Fitting a nanobody to a helical face of a bacterial glutaredoxin

The surface this nanobody covers is a helical patch on a bacterial glutaredoxin family protein. Leucines, valines and a proline make part of it oily, and polar and positively charged side chains lie around them.

Target sequence: MTGSPHITFVTRDRCSICEDLHERVLAHTKRLGIDVVTVDVDTDPALLERYGHTVPVLLRADGTVLAAGRVSTPSLLVALVAAKRSNR

Starting nanobody sequence: QVQLAETGGGLVQPGGARTLSCAASESIQDIILIGWYRQAPGKPRELVAEINFRGDTTYGDSLKGRFTISRDNAANTVNLQMNNLAPEDTALYYCNAYIYRDGILNEYWGQGTQVTVSS

Structure prediction before any mutation:
Amino acid sequence: MTGSPHITFVTRDRCSICEDLHERVLAHTKRLGIDVVTVDVDTDPALLERYGHTVPVLLRADGTVLAAGRVSTPSLLVALVAAKRSNR
Amino acid sequence: QVQLAETGGGLVQPGGARTLSCAASESIQDIILIGWYRQAPGKPRELVAEINFRGDTTYGDSLKGRFTISRDNAANTVNLQMNNLAPEDTALYYCNAYIYRDGILNEYWGQGTQVTVSS
């Protein structure tokens, strides 16, 4: 696939922290030109095993954790800019 | 509109040292991330060093610990101390900043300052 680098947002239904972070992720990734793929942790046994206790999680394409849990907007922006620069 | 101005470039002998400064036209306290990139002829632009709003620093892999970034809030500048310079450090050095204001993140670039390392 050709295009902007993408990141993965691992989330869960009925999780207010997840919903808050997701809203901010979508807003800022749109402005930065970063593609986001959203995945429900409960639909993938491997993700559930790795991240079921840490959602919400924002992942680089290589699987590195960019941000997890409750994250301030300034810290989120640092992580998103780093992800854009690494082109992973 | 924020403007970034680089100073400190020029000709330097191998093994020499040089300090680059990036002055921002507005307070650097609003800056989420500010730092330095460089581009040598025929090469892609690469990260040299950056510092975030908390003071955490990140350096490019090729620097071998020779460069140090710091903020000077009183002068409203970000400085790059470069030591033990070599011909491979010859490049145009750019200041880059991300500023978050009123719910909007914007990126800014300086015009660049040339550093040339030659005998």
């Amino acid at each position: 696939m050709t295009g902007s680098p993408h990141i993965t947002f691992v989330t869960r239904d009925r999780c207010s922290i997840c919903e808050d972070l997701h809203e901010r992720v979508l807003a800022h990734t749109k402005r930065l030109g970063i593609d986001v793929v959203t995945v429900d942790v409960d639909t993938d046994p491997a993700l559930l095993e790795r991240y079921g206790h840490t959602v919400p999680v924002l992942l680089r394409a290589d699987g590195t954790v960019l941000a997890a849990g409750r994250v301030s907007t300034p810290s989120l922006l640092v992580a998103l800019v780093a992800a854009k620069r690494s082109n992973r | 509109q924020v403007q970034l101005a680089e100073t400190g470039g020029g000709l330097v002998q191998p093994g020499g040292a040089r300090t680059l400064s990036c002055a921002a036209s507005e307070s650097i306290q609003d800056i989420i991330l500010i730092g330095w990139y460089r581009q040598a002829p025929g090469k892609p632009r690469e990260l040299v060093a950056e510092i975030n709003f908390r003071g955490d620093t990140t350096y490019g892999d090729s620097l071998k610990g020779r460069f140090t970034i710091s903020r000077d809030n009183a002068a409203n500048t970000v400085n790059l101390q470069m030591n033990n310079l070599a011909p491979e450090d010859t490049a145009l050095y750019y200041c880059n900043a991300y500023i978050y204001r009123d719910g909007i993140l914007n990126e800014y670039w300086g015009q660049g300052t040339q550093v040339t390392v030659s005998s």

Residues are numbered sequentially along each chain, not by an antibody scheme. All structures and outcomes here are computed predictions rather than measurements, and only experiments could confirm them.

At the start, the nanobody's first binding loop, CDR1, sets I32 against the target's P74 and L77, and L33 against V81. In CDR2, F53 covers the target's P74, S75 and V78, R54 hydrogen-bonds to S75, and E50 forms a salt bridge with R85, which framework residue Y37 also hydrogen-bonds. In CDR3, Y98 rests on the target's V81, Y100 on H28, T73 and L77, and L105 on L32 and L77. N106 and the backbone of L105 both hydrogen-bond to the target's R31.

Each variant adds mutations to the best design so far, the incumbent, and is compared with it.

1. With Y to D at position 100 and N to D at position 106, the variant ranks worse. It has no reliable pose, so its contacts cannot be read. Aspartate might seem a natural partner for the target's R31, but it is a poor substitute for a ring spanning H28, T73 and L77, which may be the cost.

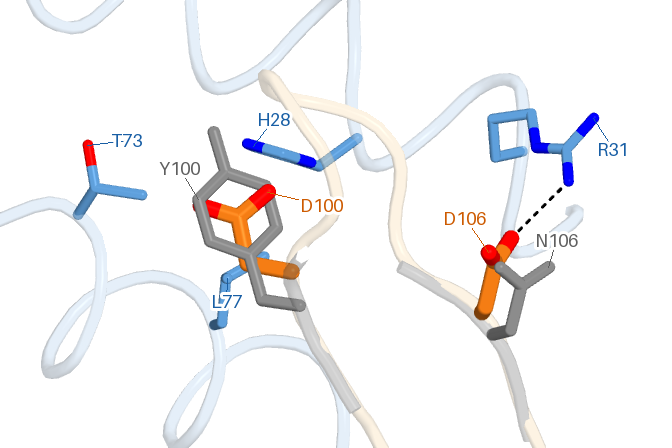
Y to D at positions 100 and 106 near the target's H28, R31, T73 and L77, with old side chains gray, new ones orange and target residues blue. In every panel, a dashed line is a polar contact in that particular model; some don't hold up in repeat predictions, and the text doesn't count them.

2. Y to W at position 98 and Y to K at position 100 make the modelled interaction much weaker. The nanobody cannot be placed with confidence. Both tyrosines lay against the target, one on V81 and the other on H28, T73 and L77. Lysine trades a flat ring for a flexible, charged chain, though the tryptophan could also be responsible.

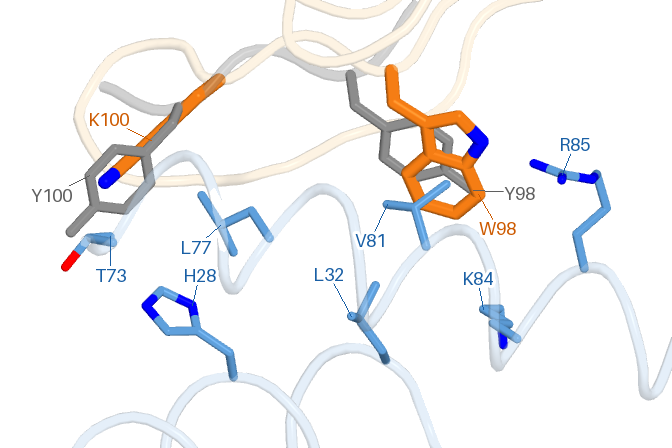
Y to W at position 98 and Y to K at position 100, with target residues including H28, L77 and V81.

3. The variant carrying I to Y at position 32 and Y to N at position 98 is far inferior by the score. Its position on the target is uncertain. Tyrosine may be too large for the isoleucine's spot against the target's P74 and L77, while small, polar asparagine offers little cover for V81.

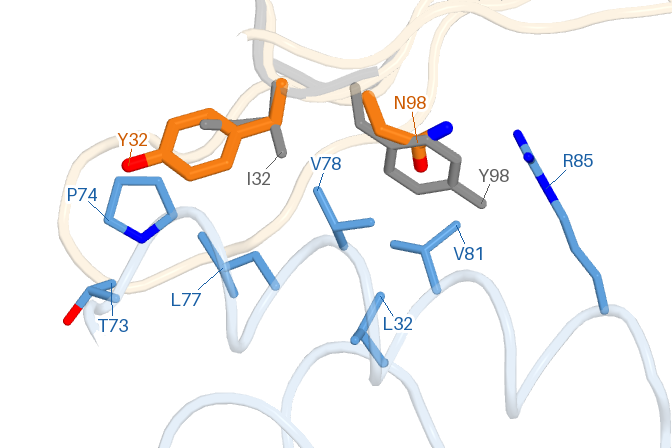
I to Y at position 32 and Y to N at position 98, overlaid on the earlier pose beside the target's P74, L77 and V81.

4. After E to Y at position 50 and F to M at position 53, predicted affinity decreases sharply. No dependable pose emerges. The pair removes both the charge that paired with the target's R85 and the ring that covered P74, S75 and V78, and either loss could matter.

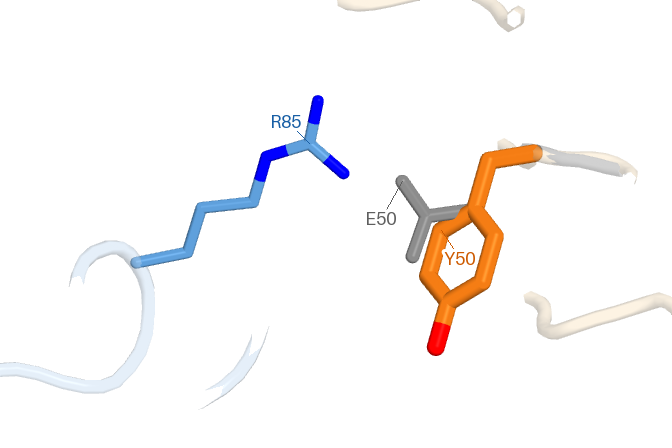
E to Y at position 50, overlaid on the earlier pose beside the target's R85.

5. Combining Y to D at position 98 with G to K at position 103 gives a design that ranks worse. D98 still touches the target's V81 and adds a salt bridge to R85, and the nanobody's I32 gains contact with V78. K103 grazes the target's R31, whereas the glycine grazed H28. The new charge pair may not repay the loss of an aromatic ring, or lysine may be unwelcome near arginine.

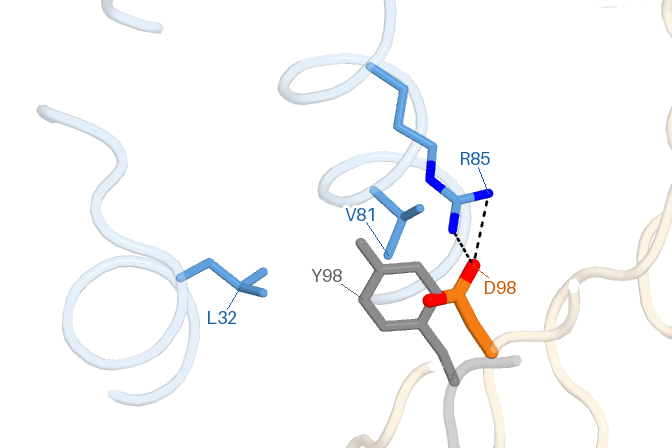
Y to D at position 98, with the target's L32, V81 and R85.

6. The mutations are E to V at position 50 and F to L at position 53, and the modelled interaction gets far weaker. The binding geometry is unresolved. Valine cannot form a salt bridge with the target's R85, and leucine offers P74, S75 and V78 less surface than phenylalanine. As in variant 4, the two effects cannot be separated.

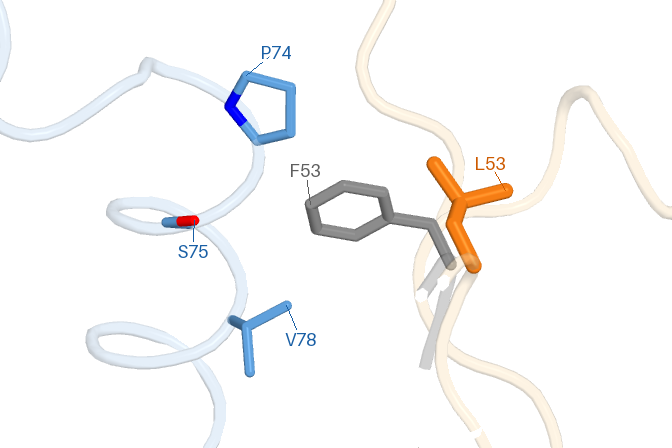
F to L at position 53, overlaid on the earlier pose with the target's P74, S75 and V78.

7. With L to V at position 33 and D to V at position 56, the variant ranks better and becomes the incumbent. Where leucine pressed on the target's V81, V33 only brushes V78, V81 and R85. The neighbouring I32 picks up the target's V78, while L105 loses its backbone hydrogen bond to R31. A shorter side chain may let CDR1 settle differently against the helix. Position 56 has no stable contact before or after, but a contribution from it cannot be excluded.

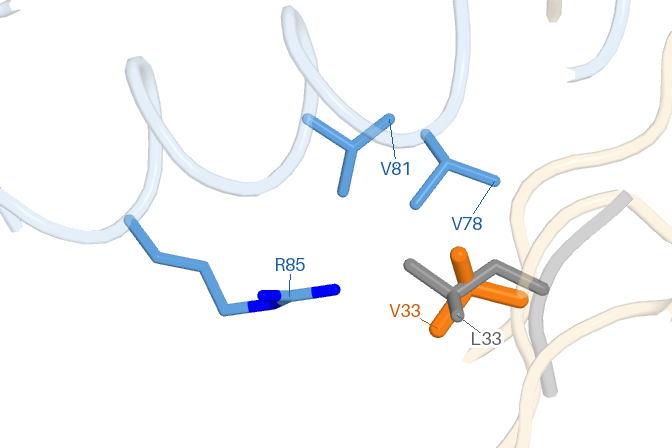
L to V at position 33, with the target's V78, V81 and R85.

8. I to M at position 31 and T to K at position 58 leave predicted affinity about the same, so the incumbent stays. Neither original residue holds a lasting contact, and nor does M31. K58 comes near the like charge of the target's R60, while the nanobody's N52 gains packing on V78. These effects may be small or may cancel.

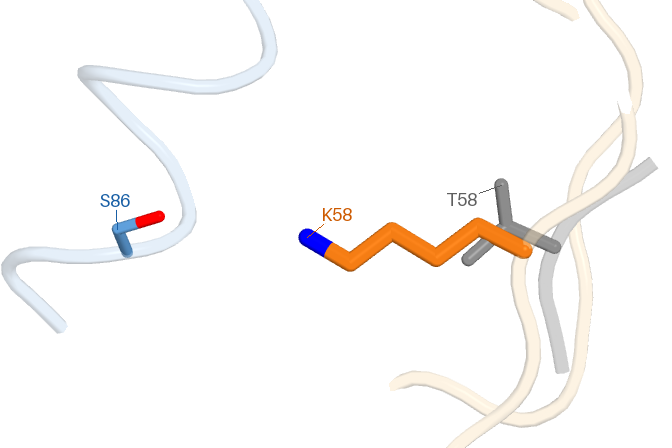
T to K at position 58, with the target's S86.

9. Pairing E to Y at position 50 with R to T at position 54 is inferior by the score. Y50 still lies against the target's R85 but cannot keep the salt bridge, and T54 loses the hydrogen bond to S75. The nanobody's N52 gains packing on V78 and L105 recovers its backbone bond to R31, apparently too little to replace those polar links.

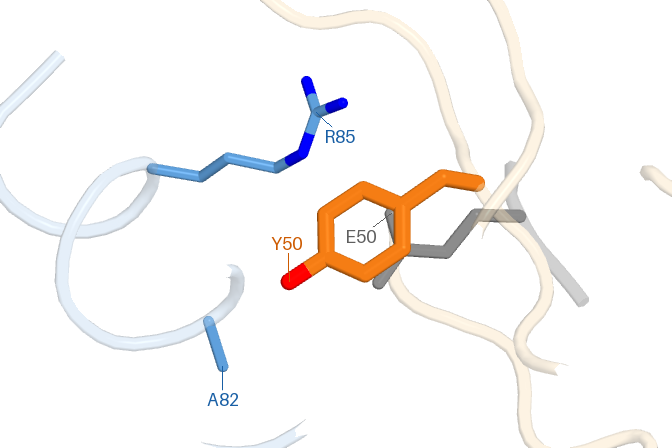
E to Y at position 50, with the target's A82 and R85.

10. With E to R at position 50 and G to W at position 103, predicted affinity decreases steeply. No trustworthy pose is found. Arginine puts a positive charge where the partner of the target's R85 used to be, which probably causes repulsion. Tryptophan also adds great bulk where glycine only skimmed the target's H28.

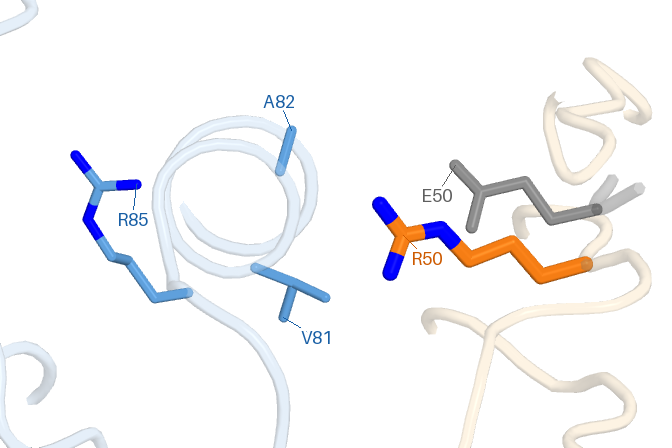
E to R at position 50, with the target's V81, A82 and R85.

11. A variant with N to F at position 52 and Y to W at position 98 ranks far worse. F52 packs against the target's V78, which asparagine had only grazed, and W98 contacts the target's L32 instead of V81. The nanobody's L105 regains its backbone bond to R31. These contacts do not explain so large a drop, although crowding by the bigger side chains is possible.

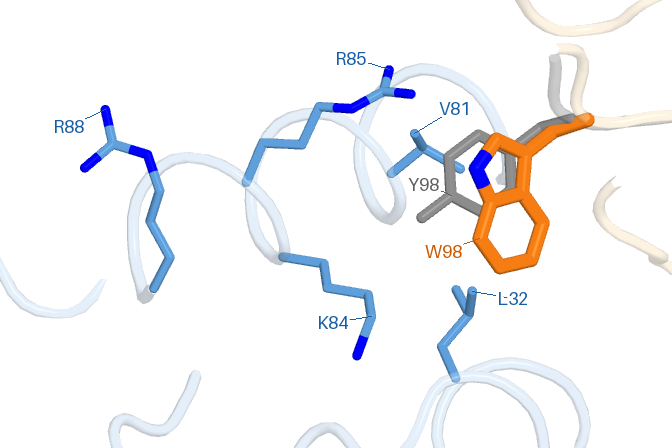
Y to W at position 98, with target residues including L32, V81 and R85.

12. Under F to R at position 53 and Y to F at position 100, the modelled interaction gets much weaker. The pose is too doubtful to interpret. Arginine brings charge to the largely nonpolar spot formed by the target's P74, S75 and V78. That looks the harsher change, but the lost tyrosine hydroxyl near the target's H28 and T73 may matter too.

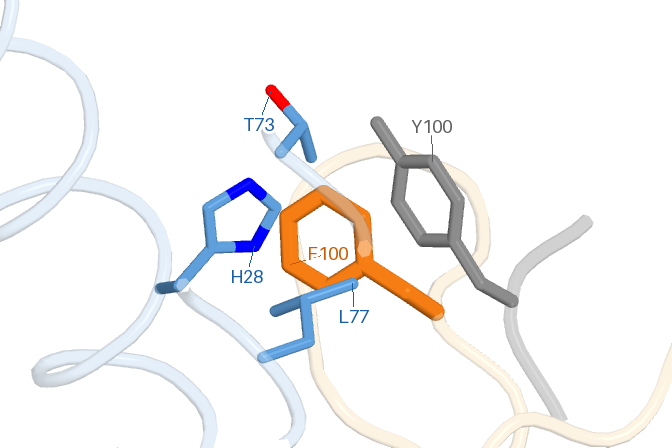
Y to F at position 100, overlaid on the earlier pose with the target's H28, T73 and L77.

13. I to M at position 31, this time with T to I at position 58, ranks about level with the incumbent, which is kept. Neither position engages the target consistently, though the nanobody's N52 again gains packing on V78. Together with variant 8, this suggests that both positions are tolerant.

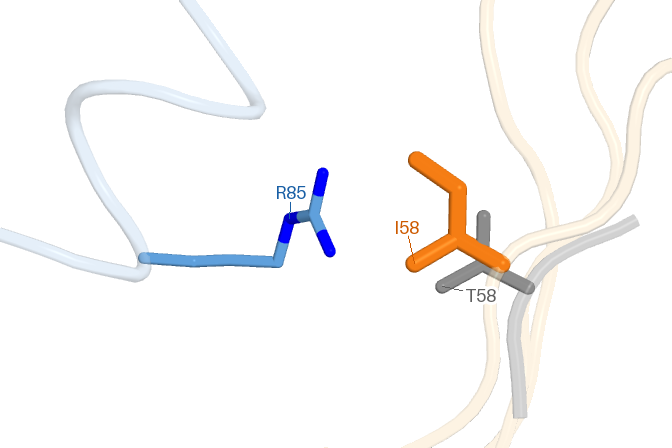
T to I at position 58, with the target's R85.

14. When N to D at position 96 accompanies E to A at position 107, predicted affinity decreases. D96 forms a salt bridge with the target's R85 where asparagine had no regular contact, but A107 gives up the glutamate's bridge to R88. The exchange may be unequal because R85 already has a partner in the nanobody's E50.

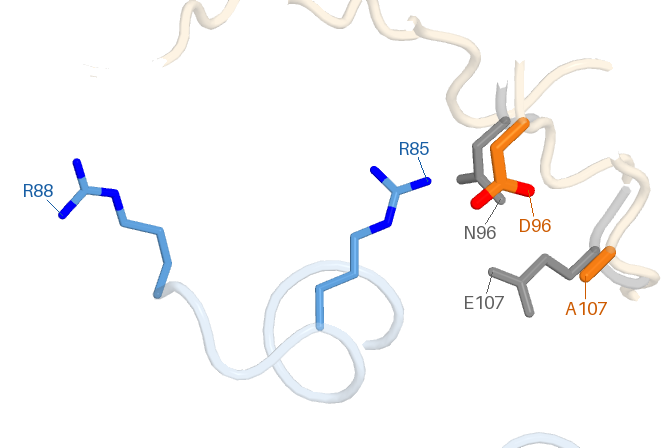
N to D at position 96 and E to A at position 107, with the target's R85 and R88.

15. R to K at position 54 and R to L at position 101 are essentially neutral by the score, and the incumbent is unchanged. Lysine, also long and positively charged, preserves the hydrogen bond to the target's S75. Position 101 makes no persistent contact with either side chain.

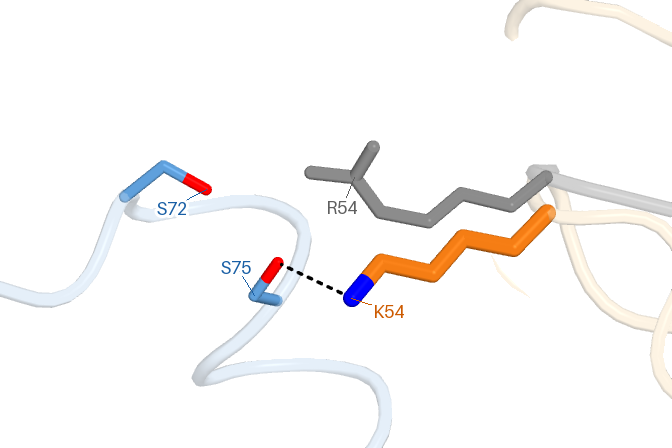
R to K at position 54, with the target's S72 and S75.

16. With V to L at position 33 and I to V at position 104, the modelled interaction gets weaker. The restored leucine presses on the target's V78 and V81, and V104 stays against R31 as isoleucine did. However, the nanobody's R54 loses its hydrogen bond to S75. Extra bulk at 33 may shift the neighbouring loop, though the trim at 104 could contribute.

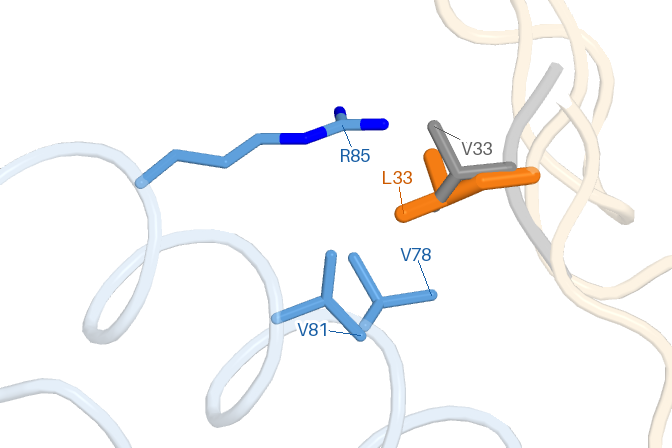
V to L at position 33, with the target's V78, V81 and R85.

17. I to Y at position 32 plus E to Q at position 107 ranks far worse. The nanobody finds no well-defined placement. Isoleucine had fitted against the target's P74, L77 and V78, and neutral glutamine cannot keep the salt bridge to R88. Tyrosine at 32 also appears in variant 3, which strengthens the suspicion that it is too bulky.

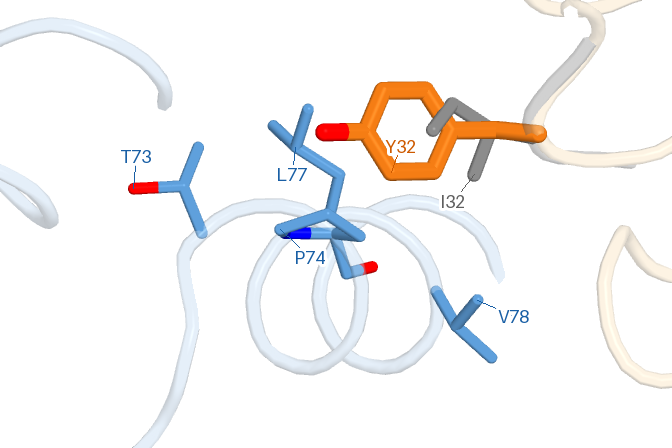
I to Y at position 32, overlaid on the earlier pose with the target's T73, P74, L77 and V78.

18. R to K at position 54 together with Y to W at position 98 is superior by the score, and this becomes the incumbent. K54 keeps the hydrogen bond to the target's S75. W98 reaches the target's L32 as well as V81, and the nanobody's N52 packs on V78. Since K54 appeared in a neutral variant, the broader ring is the likelier source of the gain, though it is never tested alone. Its poor showing in variants 2 and 11 suggests that it depends on the accompanying mutations.

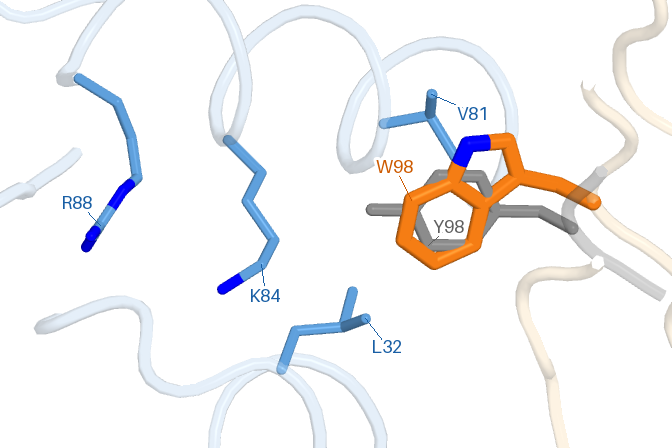
Y to W at position 98, with the target's L32, V81, K84 and R88.

19. Following V to I at position 33 and N to S at position 52, predicted affinity decreases. I33 adds the target's V81 to valine's contact with V78, and S52 still touches V78, but the nanobody's K54 loses its hydrogen bond to S75. This echoes variant 16, where a larger residue at 33 also coincides with losing that bond, although serine may share the responsibility here.

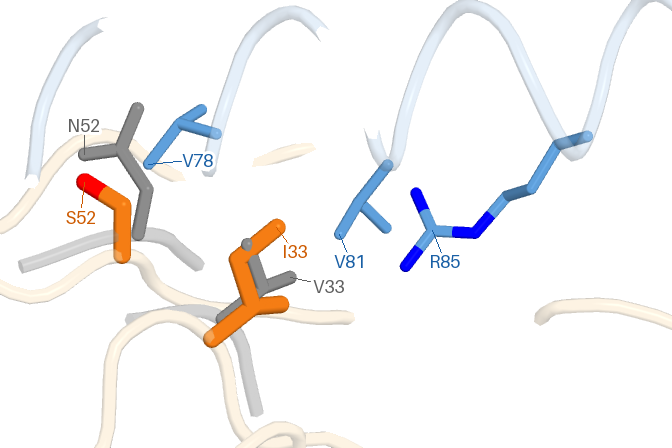
V to I at position 33 and N to S at position 52, with the target's V78, V81 and R85.

The best design overall is variant 18, which carries L to V at position 33, D to V at position 56, R to K at position 54 and Y to W at position 98. It ranks far better than the start, and its predicted interface is of moderate confidence.

Final nanobody sequence: QVQLAETGGGLVQPGGARTLSCAASESIQDIIVIGWYRQAPGKPRELVAEINFKGVTTYGDSLKGRFTISRDNAANTVNLQMNNLAPEDTALYYCNAWIYRDGILNEYWGQGTQVTVSS

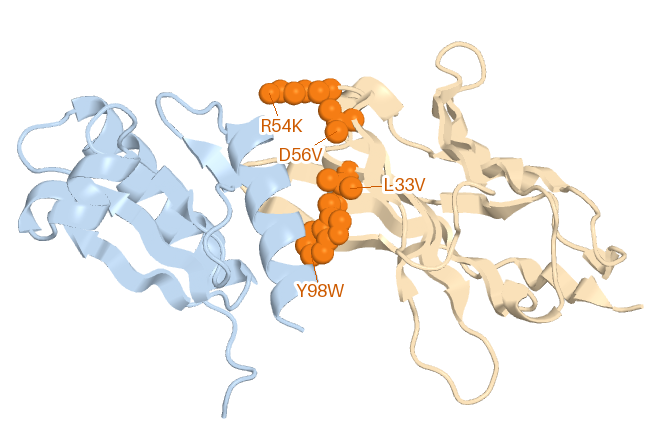
The whole final complex, with the target pale blue, the nanobody pale orange and side chains that differ from the start as orange spheres.

What does this target want from a binder? Because the mutations come in pairs, each single preference is an inference, but the predictions favor well-fitted nonpolar cover over its helices. That means the nanobody's I32 against the target's P74, L77 and V78, F53 over P74, S75 and V78, Y100 across H28, T73 and L77, and L105 on L32 and L77. They also favor a compact valine at 33, a modest asparagine at 52 and, in that setting, a tryptophan at 98 spanning the target's L32 and V81.

Around this core, the predictions favor glutamate at 50 for the target's R85 and a long hydrogen-bond donor, lysine or arginine, at 54 for S75. Glutamate at 107 also seems worth keeping, although its bridge to the target's R88 is not among the final modelled contacts. Glycine at 103 remains, its backbone now hydrogen-bonding to the target's R31. The changes to avoid, on this computed evidence, are swapping the interface rings for charged or smaller side chains, removing or reversing the charge at 50, and adding bulk at 32, 33, 52 or 103.